Mutating a minibinder against bacterial peptide deformylase

The target was bacterial peptide deformylase: MAVRPIRKYGDPALRETSQLIEATTPEIRRLAEDMIDTMIDAQGIGLAAPQVGKTIRLFVIDLSVMEPESIIDRIGSIKEGEPSQIALINPRVIKQEGEQVGEEGCLSFPDLYDKVTRPNMIRVEAQDLDSNPIEIEGSGILARALIHEVDHLDGVLFIDRLSKFRLRFIQGKLRKLKKSTEEEL

The starting binder was: KINLSGISKKNRKKVRKILKRLKASGGKLKISEVDLKGFSRKDRRIFYYLFRRLQRKYNKDFKEELKF

Structure prediction before any mutation:
């Protein structure tokens, strides 16, 4: 168990396309557990492996903070019990519908929030840490969290979804953050 | 009242102490500030569920502090 450093905007790992996981090794299981610890400590809803410097297709989500109506369906090992933290390996979006506009922030962008348009409903298939198939369907905040984390695995950051006008207003903050990150590398 | 029956008997006293500290901190206590040594994966999952529920209850800024 360990809380890992969260990579901030400017770190090259955040822009890489993450690699598929061929097998859940003890090292990957340990990473997923560390990512859950890191997410909880940082007050996160989700965390993707690139944010801890591992460019593999893994993210974790905390379902325990979701509104019950946001969790539309859960299939596989994640179906039973109270909503908790889950790990999704090799996630793939298989359905998305509608749209919503809402505040979105990211653990890799301290003190930065903006409104982002996302699908209102999304369904994701993946594997759990035992390589068994799982699926999750969510709306509202869960849909936003799921697509946000999937984007990370493709090197897509939420600022990529902002208009040019919004980017211009925050470019000073982004430049300072990127410079700070690069000085620590 | 928080149900600890899912937590291993050996860890229940420690969990009660941590949750009491969480309440006293107004929901601001971080898991990096507590000792979870010896928790099984099952105990840790149950503990995090309880911890996050109580953070939401005690921390007035909980929603504003959450990030994706």

Every complex described here was modelled, and every binding outcome is a prediction from those models, not a measurement.

1. The first variant, p.Lys67Arg, left predicted affinity essentially unchanged, so the starting binder remained the parent. In the binder's terminal loop, arginine kept lysine's backbone hydrogen bonds to target Gln43 and Ile45. It added a salt bridge to target Asp111 and hydrogen bonds to Phe109 and Tyr113, but binder Tyr49 lost its hydrogen bond to target Glu82. The extra polar contacts brought no net benefit.

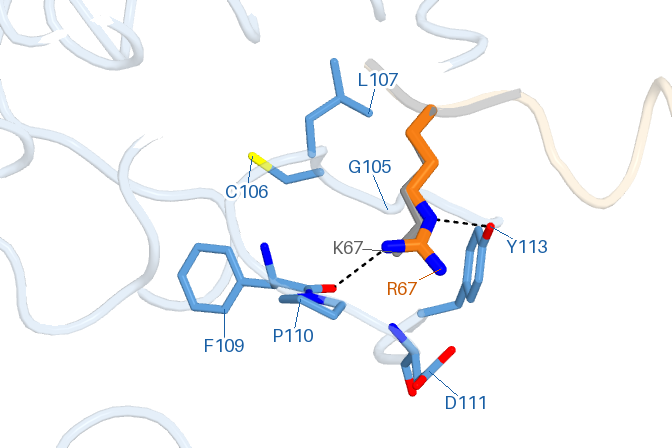
p.Lys67Arg near target Phe109, Asp111 and Tyr113, with the old side chain gray, the new one orange and target residues blue. In every panel, a dashed line is a polar contact in that particular model; a bond that most other predictions lack is treated as absent in the text.

2. With p.Ile31Lys/p.Phe68Leu, predicted affinity decreased sharply. Binder Ile31, in a loop, had packed against target Asp37, Ile40 and Asp41, whereas lysine made just a hydrogen bond to the Asp41 backbone. At the binder's tip, leucine stayed in phenylalanine's pocket but no longer reached target Ile141. The pose shifted, and either loss of nonpolar contact could have been responsible.

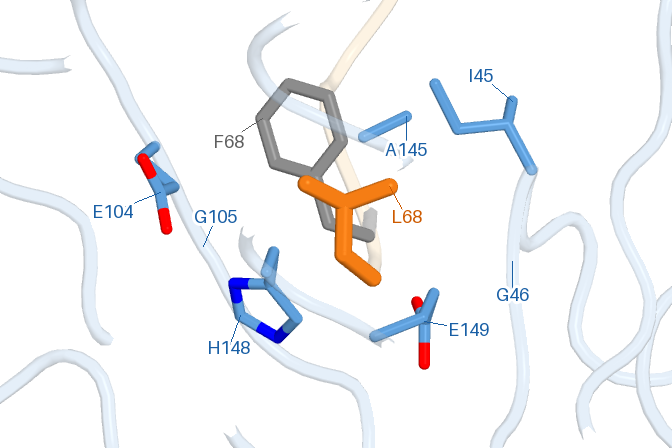
p.Phe68Leu among target Ile45, Glu104, Ala145 and His148.

3. The mutation p.Arg45Leu made no appreciable difference to predicted affinity and was not kept. Arginine, on the binder's second helix, had formed a salt bridge with target Glu33, while leucine found no lasting partner. That bridge appeared dispensable, perhaps because water competes well for exposed charges.

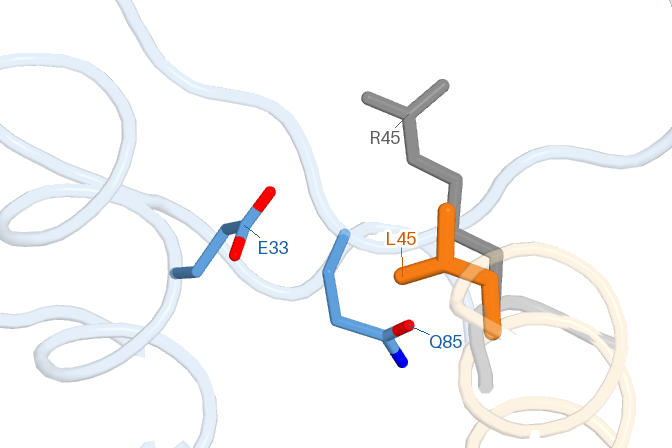
p.Arg45Leu beside target Glu33 and Gln85.

4. The variant p.Ile18Val/p.Gln55Arg was less likely to bind, by the model. Binder position 18, in the first helix, made no persistent target contact with either side chain, and position 55, in the second, only grazed target Gln43. Binder Tyr49 lost contact with target Glu82, but the mutated residues' own contacts did not explain the decline.

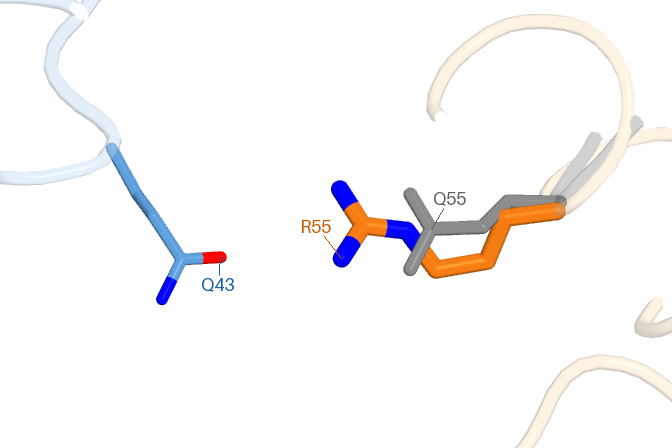
p.Gln55Arg near target Gln43, with the old binder superimposed on the new pose.

5. Predicted affinity increased with p.Ser32Lys, and this variant became the parent. The binder's loop serine had hydrogen-bonded to target Asp41, and lysine packed against that residue instead. A positive charge plausibly suited this acidic stretch of target helix, although no salt bridge appeared. Binder Lys30 also gained packing against target Gln43, and binder Arg41 no longer sat close to the like-charged target Arg29.

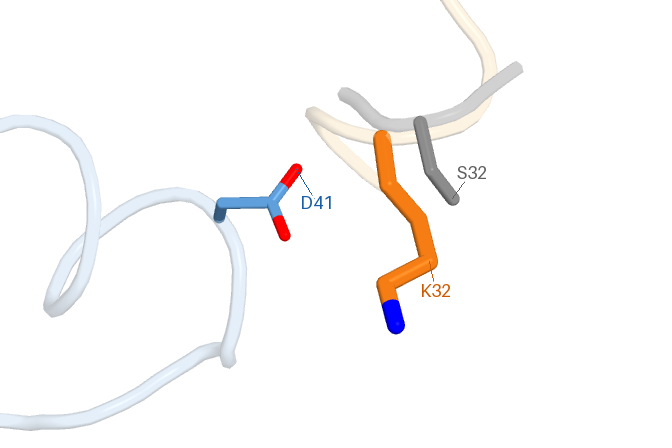
p.Ser32Lys next to target Asp41, with the old binder overlaid on the new pose.

6. The pair p.Arg45Glu/p.Tyr48His brought a large decrease in predicted affinity. On the binder's second helix, glutamate gave up arginine's salt bridge to target Glu33 and put a negative charge near an acidic surface. Histidine kept tyrosine's contacts with target Asp37 and Ile40 but lost Ile36 and Gln85. Since leucine had been tolerated at binder position 45, charge repulsion or the smaller ring seemed likelier causes than the missing bridge.

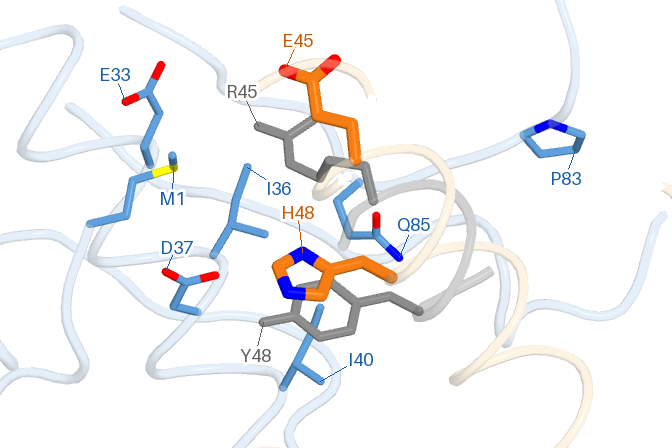
p.Arg45Glu/p.Tyr48His facing target Glu33, Ile36, Asp37, Ile40 and Gln85.

7. The model made p.Arg44Pro/p.Tyr49Phe far less likely to bind and could not place it with confidence. Binder Arg44 had touched target Met1 and paired with Asp37, while binder Tyr49 had rested on target Ser64 and Ser84. Proline lacks a backbone amide hydrogen and may have disrupted the second helix, though the loss of tyrosine's hydroxyl was not tested separately.

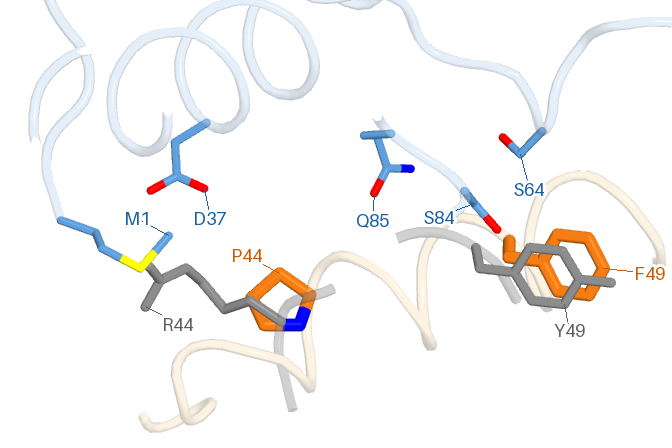
p.Arg44Pro/p.Tyr49Phe with target Met1, Asp37, Ser64 and Ser84.

8. For p.Arg52Leu, predicted affinity fell steeply, and no reliable pose emerged. From the binder's second helix, arginine had packed against target Ile40 and Val65, hydrogen-bonded to the Gly44 backbone and formed a salt bridge with Asp62. Leucine could supply neither polar interaction, and this parent apparently had no way to compensate.

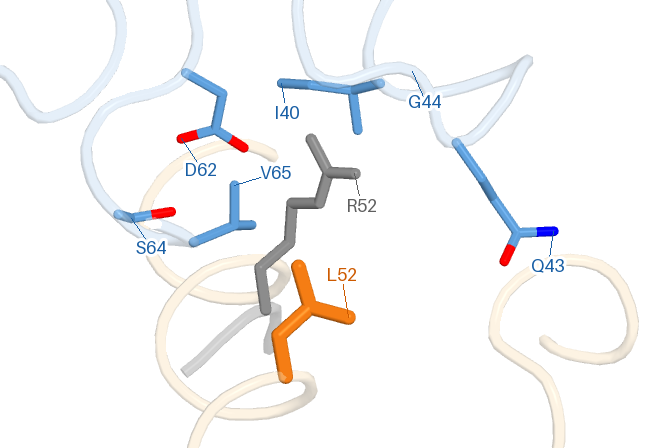
p.Arg52Leu near target Ile40, Gly44, Asp62 and Val65.

9. Adding a hydroxyl through p.Phe68Tyr greatly decreased predicted affinity. The binder's terminal ring still lay against target Ile45, Glu104, Arg144, Ala145 and His148, but it lost its packing on Ile141 and its backbone hydrogen bond to Leu107. Farther away, binder Tyr48 lost its hydrogen bond to target Asp37. In this parent, accommodating the hydroxyl may have unsettled the wider interface.

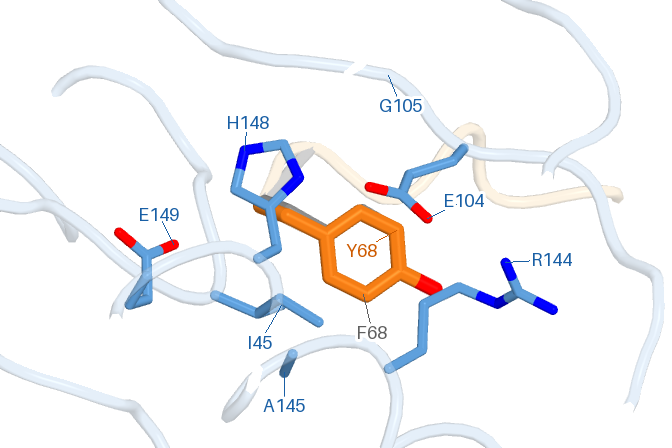
p.Phe68Tyr surrounded by target Ile45, Glu104, Arg144, Ala145 and His148.

10. The variant p.Arg44Phe was much less likely to bind, according to the model. The new ring on the binder's second helix kept contact with target Met1 and reached Ile40, but the salt bridge to Asp37 disappeared. The pose moved, and binder Ile31 and Lys32 lost their packing on target Ile40 and Asp41, respectively. The added nonpolar contact seemed a poor trade for the old arrangement.

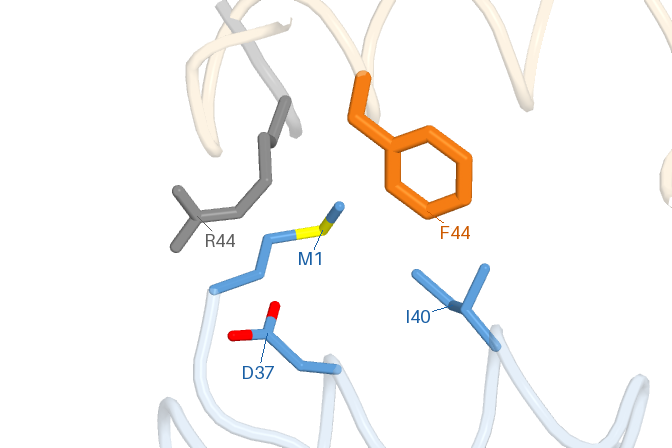
p.Arg44Phe beside target Met1, Asp37 and Ile40.

11. Combining p.Lys63Leu/p.Phe68Tyr increased predicted affinity, and both mutations passed into the new parent. In the binder's third helix, leucine exchanged lysine's salt bridge with target Glu67 for packing against Val65. Binder Tyr68 now retained the contact with target Ile141. This variant differed from the ninth only by Leu63, so the leucine made the difference when tyrosine was present, possibly by seating the binder's tail more favorably.

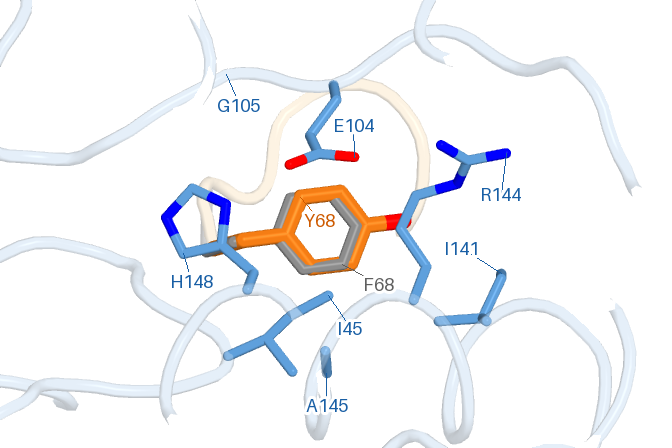
p.Phe68Tyr among target Ile45, Gly105, Ile141, Ala145 and His148.

12. Predicted affinity decreased with p.Arg44His/p.Tyr49Gln, both in the binder's second helix. Like phenylalanine before it, histidine touched target Met1 and Ile40 but gave up the salt bridge to Asp37. Glutamine stayed against target Ser64 and replaced tyrosine's packing on Ser84 with a hydrogen bond. The result fitted a preference for arginine at binder position 44, without isolating it.

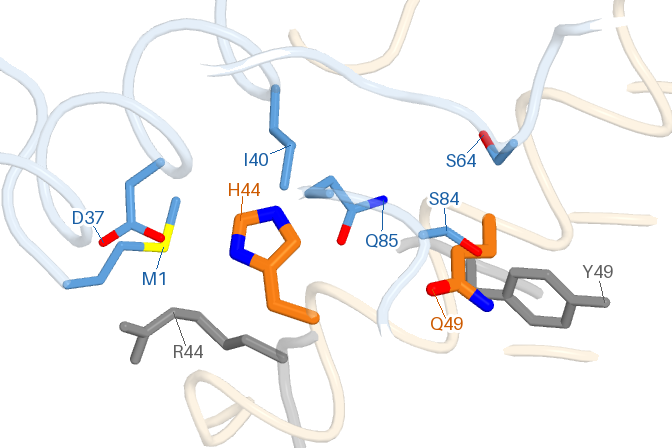
p.Arg44His/p.Tyr49Gln near target Met1, Asp37, Ile40, Ser64 and Ser84.

13. The mutation p.Ile31Leu made binding less likely in the model. Both isomers packed against target Ile40, so the contacts offered no explanation. Isoleucine's branch near the backbone may have shaped the binder's loop better.

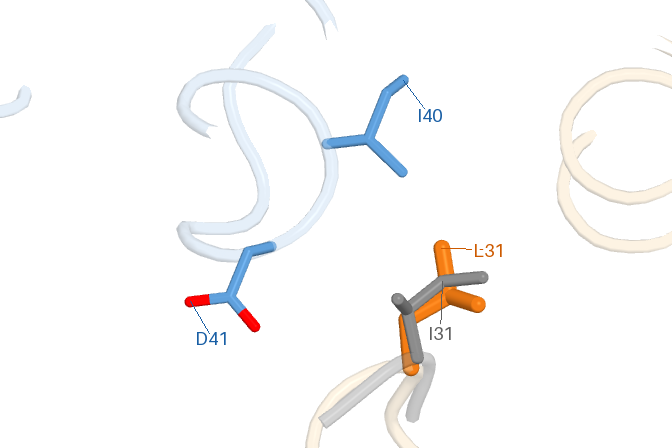
p.Ile31Leu next to target Ile40 and Asp41.

14. A large drop in predicted affinity followed p.Phe62Lys. Phenylalanine, in the binder's third helix, had covered target Val65, whereas lysine made no sustained contact. Binder Arg53 and Arg56 also lost packing against target Ser64 and Glu67, respectively. A flexible, charged side chain was probably a poor cover for this nonpolar spot.

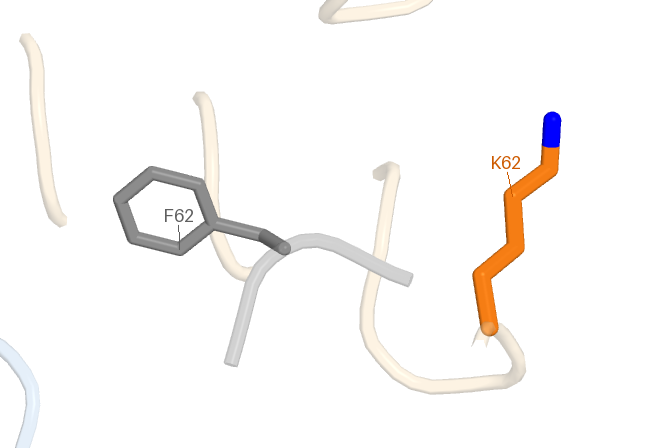
p.Phe62Lys, with the old binder superimposed on the new pose and no target residue near enough to draw.

15. By the model, p.Tyr48Leu/p.Leu66Phe was far less likely to bind. Binder Tyr48 had spanned target Ile36, Asp37, Ile40 and Gln85 and hydrogen-bonded to Asp37, but leucine reached only Ile40. In the binder's terminal loop, phenylalanine kept target Ile45 but lost Gln43 and Val65. Both positions gave up contacts, so neither could take sole blame.

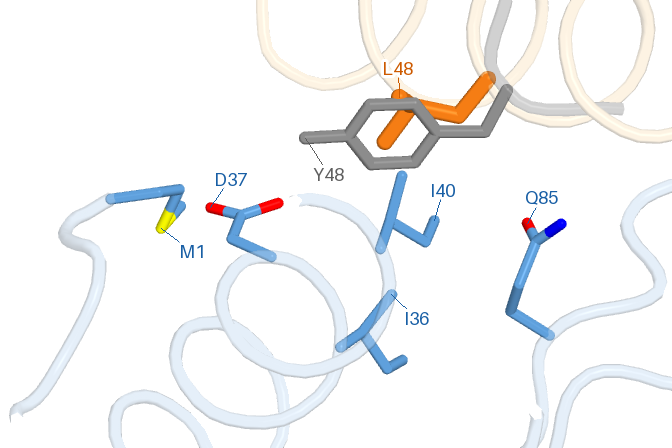
p.Tyr48Leu facing target Ile36, Asp37, Ile40 and Gln85.

16. The variant p.Arg45Gly/p.Tyr68Phe decreased predicted affinity. Restoring the binder's terminal phenylalanine left the pocket contacts unchanged. Binder Arg45, however, had packed against target Ile36 and hydrogen-bonded to Gln85, and glycine scarcely brushed the surface. Glycine also tends to destabilize helices, making it the likelier cause, although the two mutations were not separated.

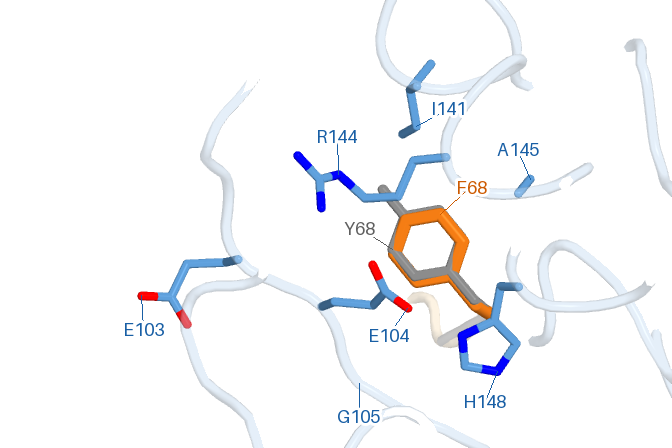
p.Tyr68Phe among target Glu104, Ile141, Arg144, Ala145 and His148.

17. With p.Tyr49Ser/p.Arg52Leu, predicted affinity increased, and both mutations were kept. On the binder's second helix, serine replaced tyrosine's packing with hydrogen bonds to target Ser84 and Gln85. Leucine gave up arginine's polar interactions and packed against target Asp62 and Val65. The same leucine had fared badly in the eighth variant, so shrinking both neighbors together may have let the helix settle differently. The parent had also gained Leu63 and Tyr68 since then, so serine could not be credited alone.

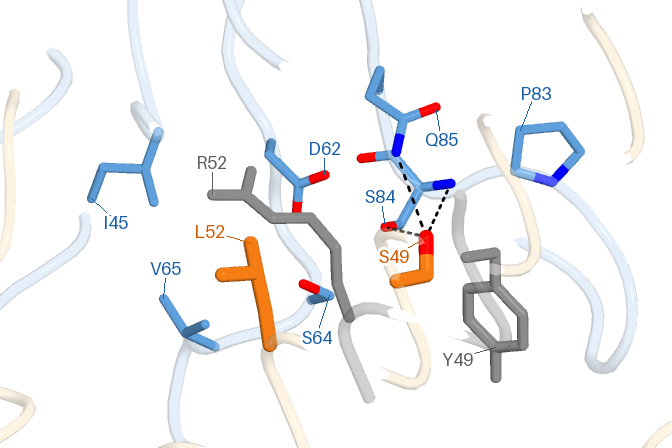
p.Tyr49Ser/p.Arg52Leu near target Asp62, Val65, Ser84 and Gln85.

That last variant was the best overall, with a confidently modelled interface and a predicted affinity far above that of the starting binder. It carried p.Ser32Lys/p.Tyr49Ser/p.Arg52Leu/p.Lys63Leu/p.Phe68Tyr.

Its sequence was: KINLSGISKKNRKKVRKILKRLKASGGKLKIKEVDLKGFSRKDRRIFYSLFLRLQRKYNKDFLEELKY

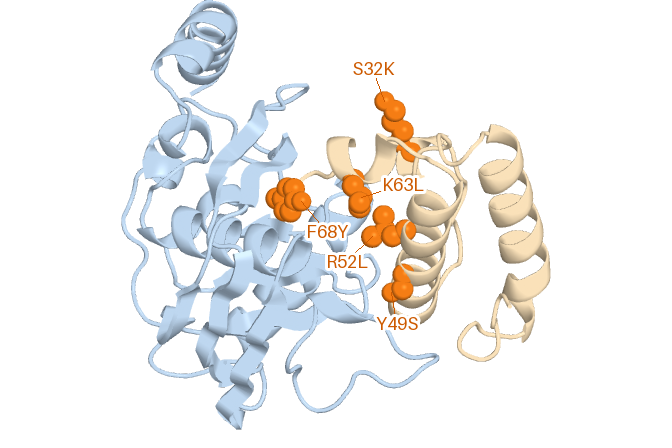
The final complex, with the target pale blue, the binder pale orange and side chains that differ from the start as orange spheres.

For this target, the predictions favored an aromatic residue at binder position 68, in the pocket formed by target Ile45, Ile141, Ala145 and His148, with its backbone bonded to Gly105. Tyrosine there did well only alongside binder Leu63. They also favored nonpolar cover for target Val65, supplied by binder Phe62 and finally Leu52, which succeeded in the company of a small, polar Ser49.

Toward the target's acidic helix, from Glu33 to Asp41, the models preferred binder Lys32, Arg44 and Ile31. Every variant that replaced binder Tyr48 or Leu66 lost predicted affinity, though those positions were never changed alone. The predictions argued against a charge at binder position 62, a ring at 44 and, less certainly, proline, glycine or an acidic residue on the second helix's contact face. An added salt bridge did not guarantee a predicted gain, and a mutation that failed alone could still succeed with different neighbors.